Shaping a minibinder for 5-hydroxyisourate hydrolase

The binder covers a surface of 5-hydroxyisourate hydrolase where strands bearing histidines, leucines and serines meet loops that carry arginines and a tyrosine. All structures and outcomes described here are computed by a model, and none is measured in an experiment.

Target sequence: MTDGFLTTHVLDTARGVPAAGMRVELFRLEGEGRTLVRSVQTNSDGRTDEPLVPKGELERGRYELLFSVGEYFGGSGTSDEPPFLDTVPIRFGISEPDSHYHVPLLASPYSYSTYRGS

Starting binder, 70 residues: MRIFRYHVEAEVGGVRLDEPIEVRLKQDYLPFDDAILYMIRYFRERGIDSEEVFRHPVRIEGEIVREVEQ

In silico complex, binder last:
Amino acid sequence: MTDGFLTTHVLDTARGVPAAGMRVELFRLEGEGRTLVRSVQTNSDGRTDEPLVPKGELERGRYELLFSVGEYFGGSGTSDEPPFLDTVPIRFGISEPDSHYHVPLLASPYSYSTYRGS
Amino acid sequence: MRIFRYHVEAEVGGVRLDEPIEVRLKQDYLPFDDAILYMIRYFRERGIDSEEVFRHPVRIEGEIVREVEQ
């Protein structure tokens, strides 16, 4: 029935590369709770191999993408605990389930940005 | 596989980017993200960090040029 789908893309702006291997979780928000819809790791292009929500499955509602930025940038040589950016939640609404929603993240260890890319 | 063409304009720290870019991807929607990645790399190679780039306006236009096999 619905023609829309949900995708993401993560760029590592500190290094100027796609953020490969970052854990991304999608939740549907319901009242004060949330339900996990999908959990993936970004591929070598900083994308997901399949849409987070494929065509025919997108529903009107409130959603949260949770990006494990601190885990991604966590590395050798740093002793920061906790990291400045640990997880980055992006909450957004889907009002048109027939539309494509693209919700990317531009991330560095100390800043992030998002926008609707579709 | 599709070919996407972008035109990216930005000027930061006396460095100007104003050029067409072609990208080949296996998707059917227009991803400005790849143009942003190119821009970030362009300025980093010229000594300008992404944080400084994002403090300035940028213009990105894109189109799907054609499909290619494989």
């Amino acid at each position: 029935m619905t023609d829309g789908f949900l995708t993401t893309h993560v760029l590592d702006t500190a290094r100027g590369v796609p953020a490969a291997g970052m854990r991304v979780e999608l939740f549907r928000l319901e009242g004060e709770g949330r339900t996990l819809v999908r959990s993936v790791q970004t591929n070598s292009d900083g994308r997901t191999d399949e849409p987070l929500v494929p065509k025919g499955e997108l529903e009107r509602g409130r959603y949260e993408l949770l990006f494990s930025v601190g885990e991604y940038f966590g590395g050798s040589g740093t002793s920061d605990e906790p990291p400045f950016l640990d997880t980055v939640p992006i909450r957004f609404g889907i009002s048109e389930p027939d539309s494509h929603y693209h919700v990317p993240l531009l991330a560095s260890p100390y800043s992030y940005s998002t926008y609707r890319g579709s | 596989m599709r070919i996407f063409r972008y035109h990216v304009e930005a000027e930061v720290g006396g460095v100007r980017l104003d050029e067409p870019i072609e990208v080949r991807l296996k998707q059917d929607y227009l991803p400005f993200d790849d143009a942003i990645l190119y821009m970030i790399r362009y300025f980093r190679e010229r000594g300008i960090d992404s944080e400084e780039v994002f403090r300035h306006p940028v213009r990105i236009e894109g189109e799907i040029v054609r499909e290619v096999e494989q």

The binder meets this surface with two helices and the loop preceding the first. Each candidate makes substitutions in the working design, meaning the best binder so far, and is compared with it.

Q: What do P31W, F32Y and D33N do? Binder P31 grazes target R47, and F32 grazes target Y115. Binder D33, in the first helix, hydrogen-bonds to target H9, H102 and Y115.

A: The candidate ranks worse. The model cannot place it with confidence, so its contacts are unknown. Removing the aspartate's charge or crowding the loop with tryptophan could be responsible.

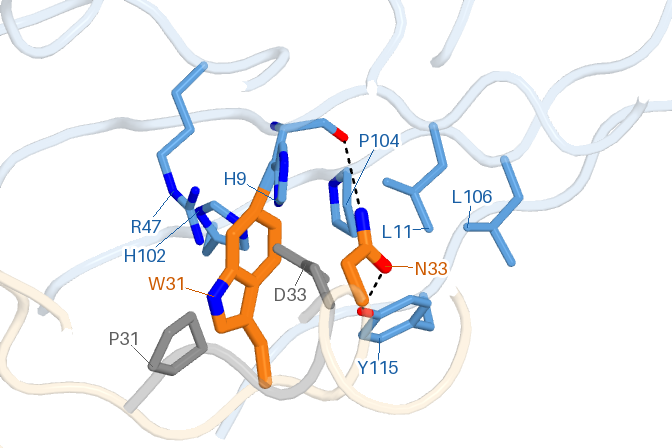
D33N and P31W near target H9, R47, H102 and Y115, with old side chains gray, new ones orange and target residues blue. The close-ups each come from a single predicted structure, whose polar contacts are dashed; the description keeps to bonds found in a majority of the models.

Q: How do the helix substitutions R44Y and S50Q fare? Binder R44 lies against target R15 and hydrogen-bonds to the target backbone at A14, as S50 does at T13.

A: The ranking is about the same, and the working design stays. Both new residues lose those bonds but still touch target R15 and T13, respectively. New contacts from binder R41 to that loop may compensate.

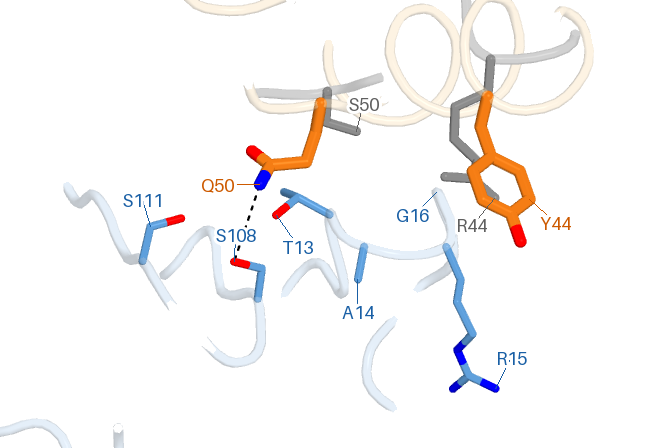
R44Y and S50Q beside target T13, A14 and R15.

Q: What about F32L with L37A? Binder F32 brushes target Y115, while L37, in the first helix, nestles among target L11, G16, V17 and P18.

A: The pair is predicted to diminish binding, and no reliable placement emerges. Alanine is probably too short to cover that nonpolar patch, though F32L may contribute.

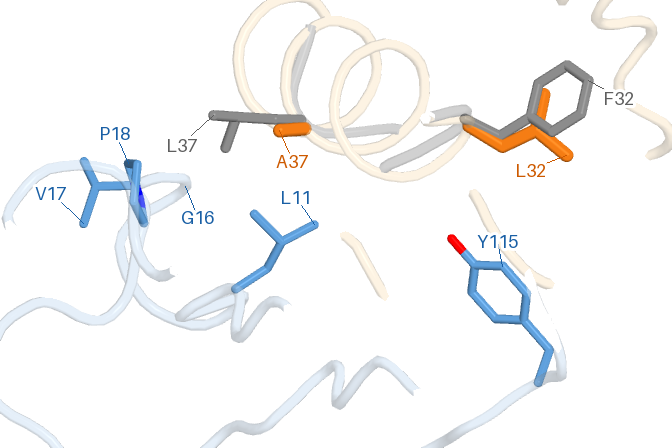
L37A and F32L with target L11, V17, P18 and Y115.

Q: What follows from P31D and S50A? Binder P31, in the loop, scarcely reaches target R47, and S50 hydrogen-bonds to the backbone of target T13.

A: This candidate ranks far better and becomes the working design. Binder D31 forms a salt bridge with target R47 and a hydrogen bond with target H102, which binder Y29 stops touching. Binder A50 rests on target T13 without the bond. The new charge pairing is the likelier cause, although the substitutions come together.

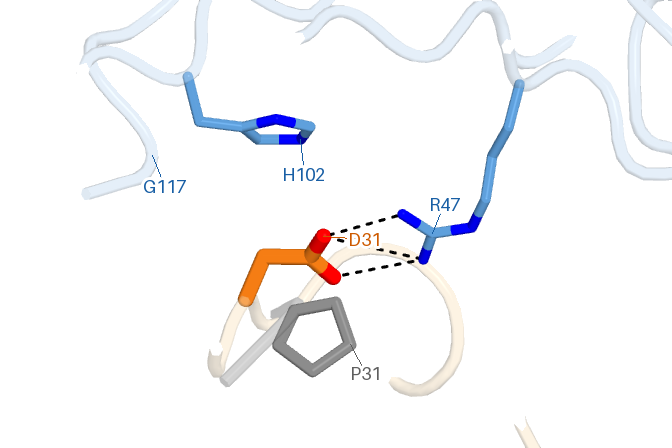
P31D with target R47 and H102.

Q: How about P20T and F54L? Binder P20, in a strand, has no lasting target contact, and F54, in the second helix, leans on target L106.

A: The candidate is predicted to bind better, so both are carried forward. Binder L54 still meets target L106, and T20 makes no steady contact. Binder R41 settles against target G16, while I36 leaves target L11. Leucine may fit more easily, but the contacts give no clear explanation.

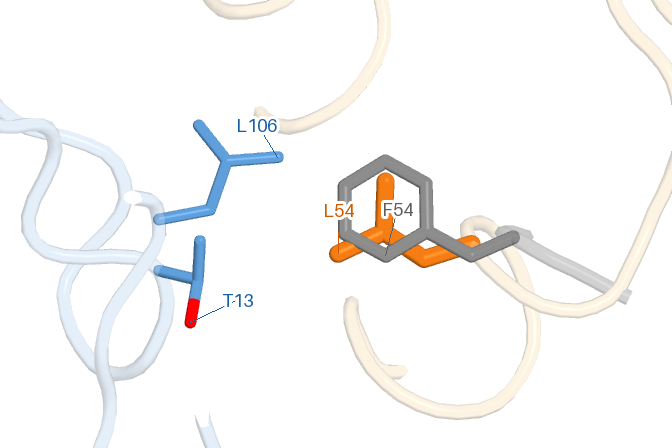
F54L beside target T13 and L106.

Q: What happens with L25R and D34N? Binder L25, in a strand, grazes target R47, with which binder D34, in the first helix, forms a salt bridge.

A: It ranks worse. Binder R25 pairs with target D45 but sits near the positive target R47. Binder N34 keeps only a hydrogen bond to that arginine, and D31 loses its bond to target H102. Repulsion and the lost charge plausibly outweigh the new pairing.

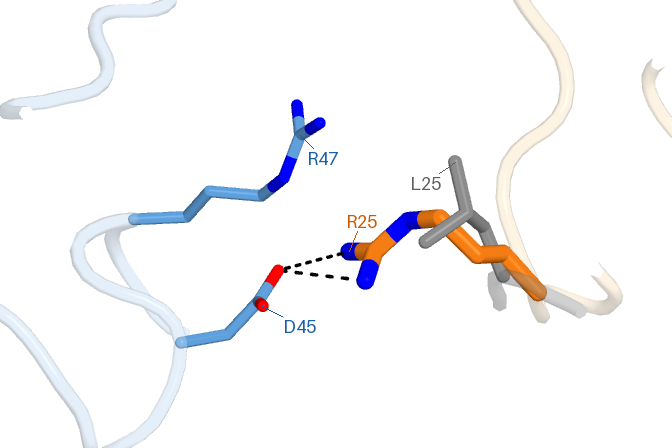
L25R near target D45 and R47.

Q: And F4H, L25R and R44L? Binder F4, in a strand, has no steady contact, L25 skims target R47, and R44 rests on target R15.

A: These are predicted to diminish binding. Binder L44 keeps the contact, and H4 gains none. Binder R25 again pairs with target D45 close to R47, and hydrogen bonds from binder Q27 to target R47 and binder D31 to target H102 disappear. The added arginine may unsettle this polar cluster.

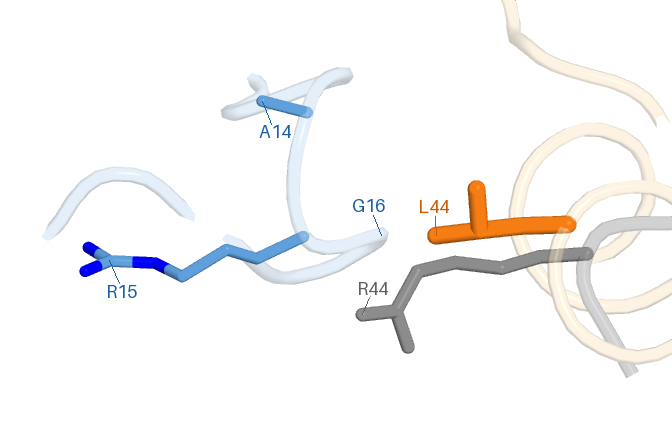
R44L beside target A14, R15 and G16.

Q: What do R41H and A50Y bring? Binder R41, in the first helix, hydrogen-bonds to the backbone of target G16, and A50 sits on target T13.

A: The result ranks far worse. Binder H41 hardly reaches target G16. Binder Y50 spreads across target T13 and L106, and binder L54 loses its contact with the latter. Both the missing bond and crowding by tyrosine are plausible causes.

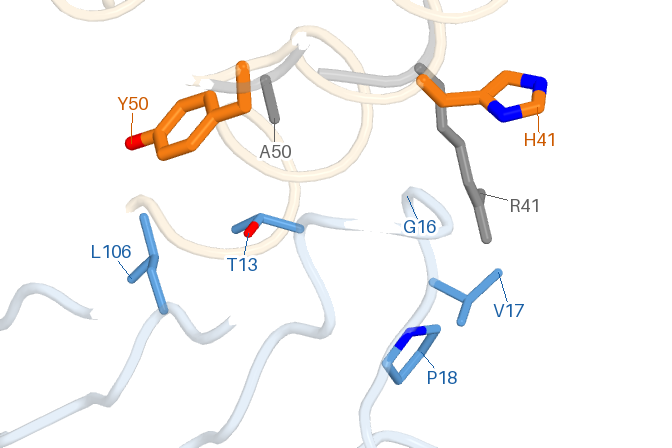
R41H and A50Y with target T13, G16 and L106.

Q: How do L25R, D28E and I64F fare? Binder L25 brushes target R47, while binder D28, in the loop, and I64, in a strand, have no regular partner.

A: The candidate is predicted to bind worse. Salt bridges form from binder R25 to target D45 and binder E28 to target K55, and F64 stays unengaged. Again, like charges meet at target R47 and binder D31 loses its bond to target H102, which may cost more than the bridges return.

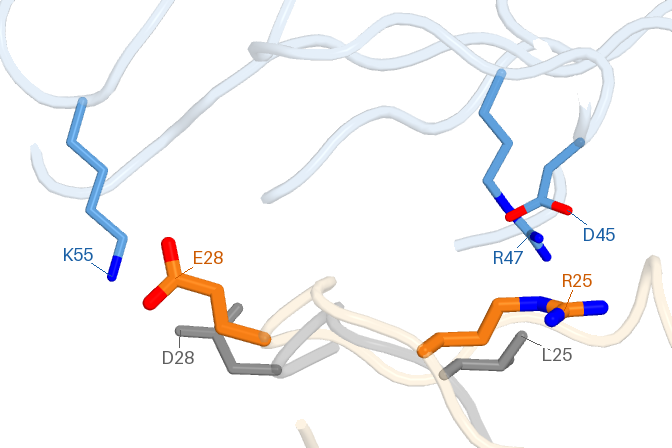
L25R and D28E with target D45, R47 and K55.

Q: What if T20P and D31P restore the original prolines? Binder T20 has no steady contact, while D31 engages target R47 and H102.

A: Predicted binding is far worse. Binder P31 only grazes target R47, with neither salt bridge nor hydrogen bond. Since position 20 makes no steady contact either way, losing the aspartate is the likely cause.

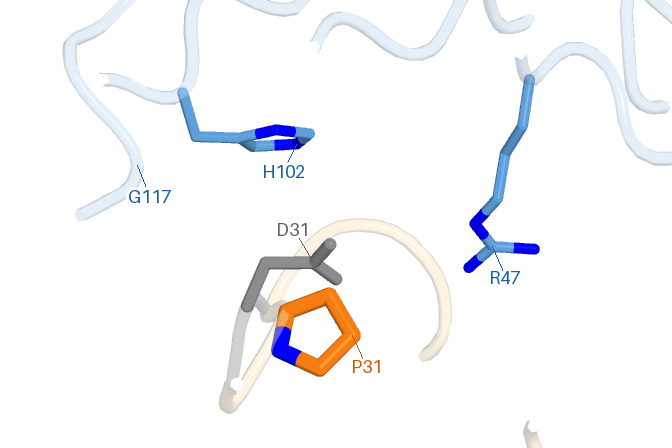
D31P with target R47, H102 and G117.

Q: What about D28E and L30V in the loop? Binder D28 has no lasting contact, and L30 lightly touches target G117.

A: This pair ranks worse. Binder E28 finds no steady partner this time, and V30 still skims target G117. The contacts do not explain the result.

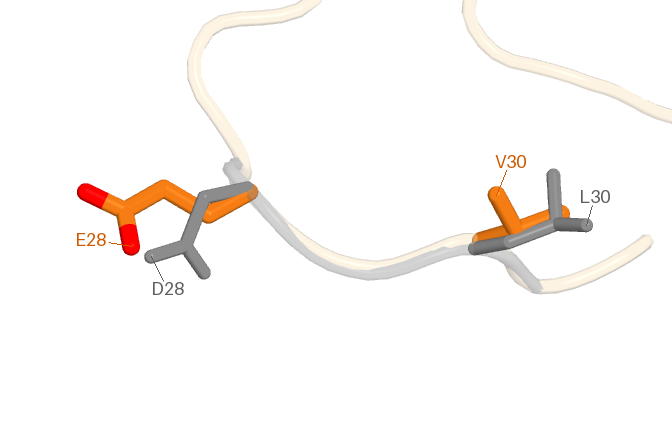
L30V and D28E, with no target residue near enough to draw.

Q: What comes of L37S and R44Q? Binder L37 covers target L11, G16, V17 and P18, and R44 lies along target R15.

A: They are predicted to diminish binding greatly. Binder S37 retains only target L11. Binder Q44 hydrogen-bonds to the backbone of target T13, which binder I40 no longer touches. As with alanine earlier, a small residue at 37 probably leaves the patch underfilled, though neither is tested alone.

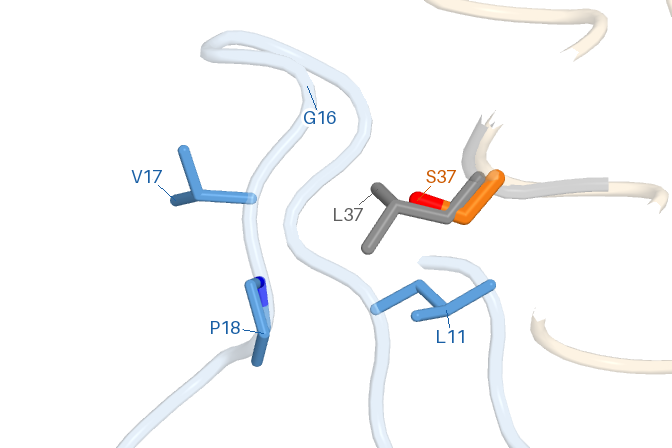
L37S with target L11, G16, V17 and P18.

Q: How do R41Y and L54K compare? Binder R41 bonds to the backbone of target G16, and L54 presses on target L106.

A: The candidate ranks worse. Binder Y41 merely brushes target G16, and K54 makes only glancing contacts around target L106. Tyrosine does not reproduce the arginine's bond, and charged lysine is probably a poor partner for a leucine.

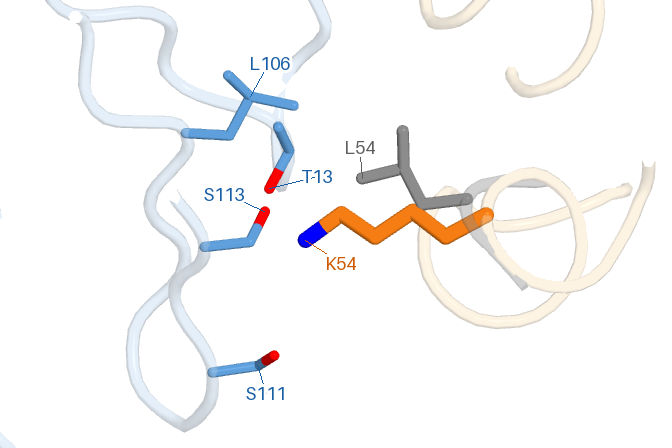
L54K near target T13, L106, S111 and S113.

Q: And R41E with R44W? These binder arginines meet the backbone of target G16 and the neighbouring target R15, respectively.

A: This candidate is predicted to bind far worse. Binder E41 touches target G16 without a hydrogen bond, and W44 only grazes target A14. Binder L37 loses target L11, and I40 loses target T13. Charged glutamate cannot donate to a backbone carbonyl, and bulky tryptophan may disturb the helix's seating.

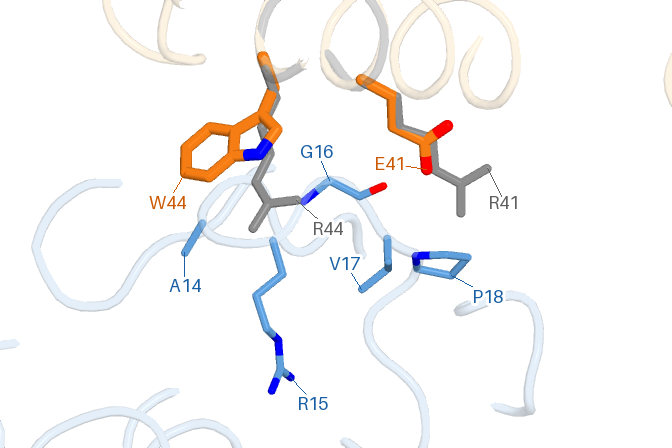
R41E and R44W beside target A14, R15 and G16.

Q: What do Q27D, Y29T and D33I do? Binder Q27 hydrogen-bonds to target R47, Y29 lies on target F5, T7 and H100, and D33 bonds to target H9, H102 and Y115.

A: Together they rank far worse. The binder shifts, its D27 scarcely reaches target R47, and its T29 leaves target F5 and T7 while bonding to H100. Binder I33 trades hydrogen bonds for packing against target H9, L11 and L106. New bonds elsewhere in the loop apparently cannot compensate, and the shift makes blame hard to assign.

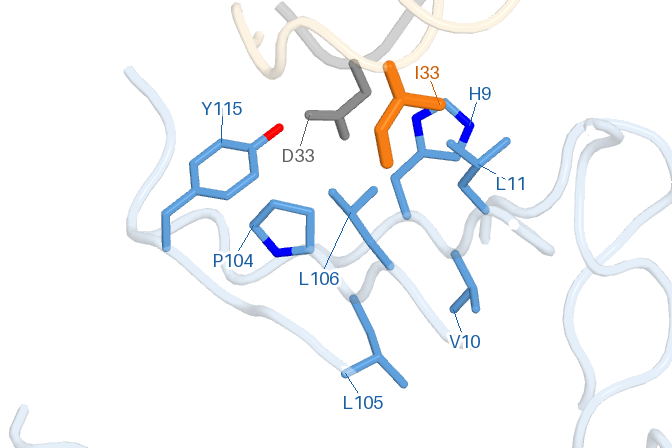
D33I among target H9, L11, L106 and Y115.

Q: What about Y29L and E51S? Binder Y29 covers target F5, T7 and H100, while E51, in the second helix, hydrogen-bonds to target S108.

A: Binding is predicted to be far worse. Binder L29 touches target H100 and H102 but misses F5 and T7, and binder S51 has no steady partner. Binder D31 also loses its bond to target H102. Both replacements may simply lack the reach.

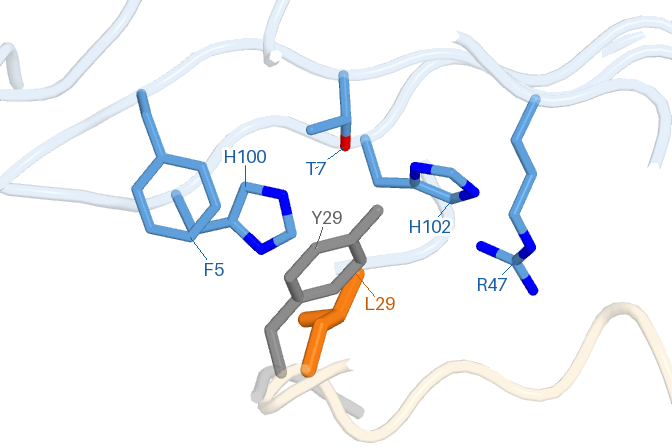
Y29L with target F5, T7, H100 and H102.

Q: How do R24K, R44L and I64F fare? Binder R24 and I64 sit in strands without lasting target contact, and R44 rests against target R15.

A: They are predicted to boost binding, and all three enter the working design. Binder L44 still lies on target R15, K24 and F64 make no steady contact, and R41 keeps its bond to target G16 but loses its packing there. Leucine may suit the arginine's hydrocarbon stem, but the contacts leave the gain unexplained. R44L and I64F appear earlier only alongside L25R, which may mask a benefit.

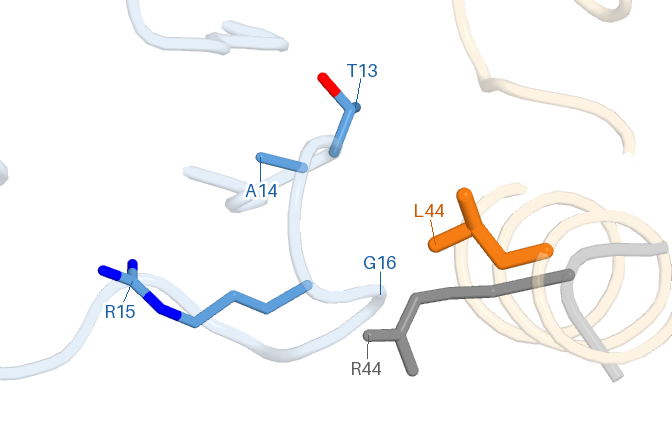
R44L with target T13, A14, R15 and G16.

Q: What happens with G13L and L25R? Binder G13, in a loop, has no steady contact, and L25 grazes target R47.

A: The candidate ranks worse. Binder L13 gains no partner, while R25 pairs with target D45 beside the like-charged target R47. Binder D34 now lies near the negative target D45, and D31 loses its bond to target H102. Disruption of the polar cluster again seems likely.

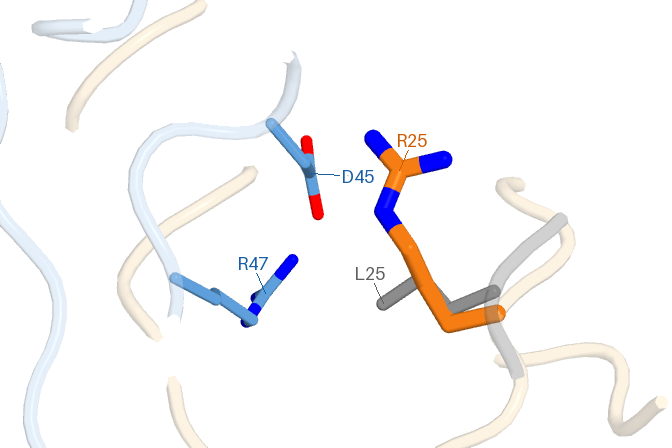
L25R beside target D45 and R47.

The best design overall carries P20T, R24K, P31D, R44L, S50A, F54L and I64F. It ranks far better than the start, and its interface is predicted with confidence.

Final sequence: MRIFRYHVEAEVGGVRLDETIEVKLKQDYLDFDDAILYMIRYFLERGIDAEEVLRHPVRIEGEFVREVEQ

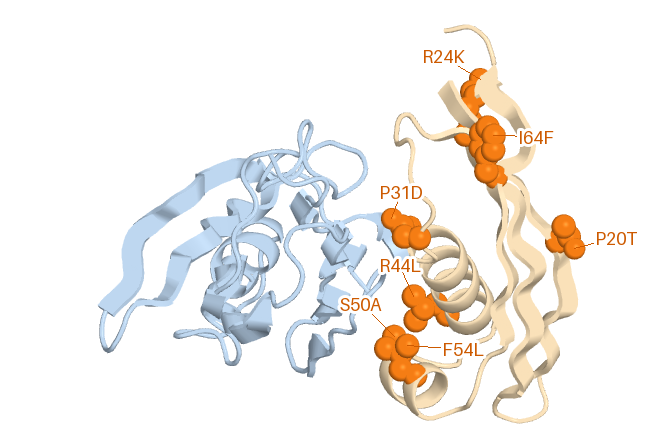
The final complex, with the target pale blue, the binder pale orange and side chains that differ from the start as orange spheres.

The predictions favor a binder that meets the target's polar cluster with acidic side chains, although no position is tested alone. Binder D31 and D34 pair with target R47, supported by binder Q27, and D33 bonds to target H9, H102 and Y115. Nearby, they favor aromatic Y29 over target F5, T7 and H100.

Along the helices, they favor leucine at binder position 37 for the patch around target L11, and at 54 for target L106. Binder I36 and I40 add packing, small A50 fits against target T13, R41 reaches the backbone of target G16, and E51 bonds to target S108 and S111. Position 44 accepts leucine.

The predictions argue against removing the acids at 31, 33 and 34, shrinking 29 or 37, replacing R41, or placing tyrosine at 50 or lysine at 54. They also disfavor arginine at 25, where a new salt bridge comes with a positive charge beside target R47.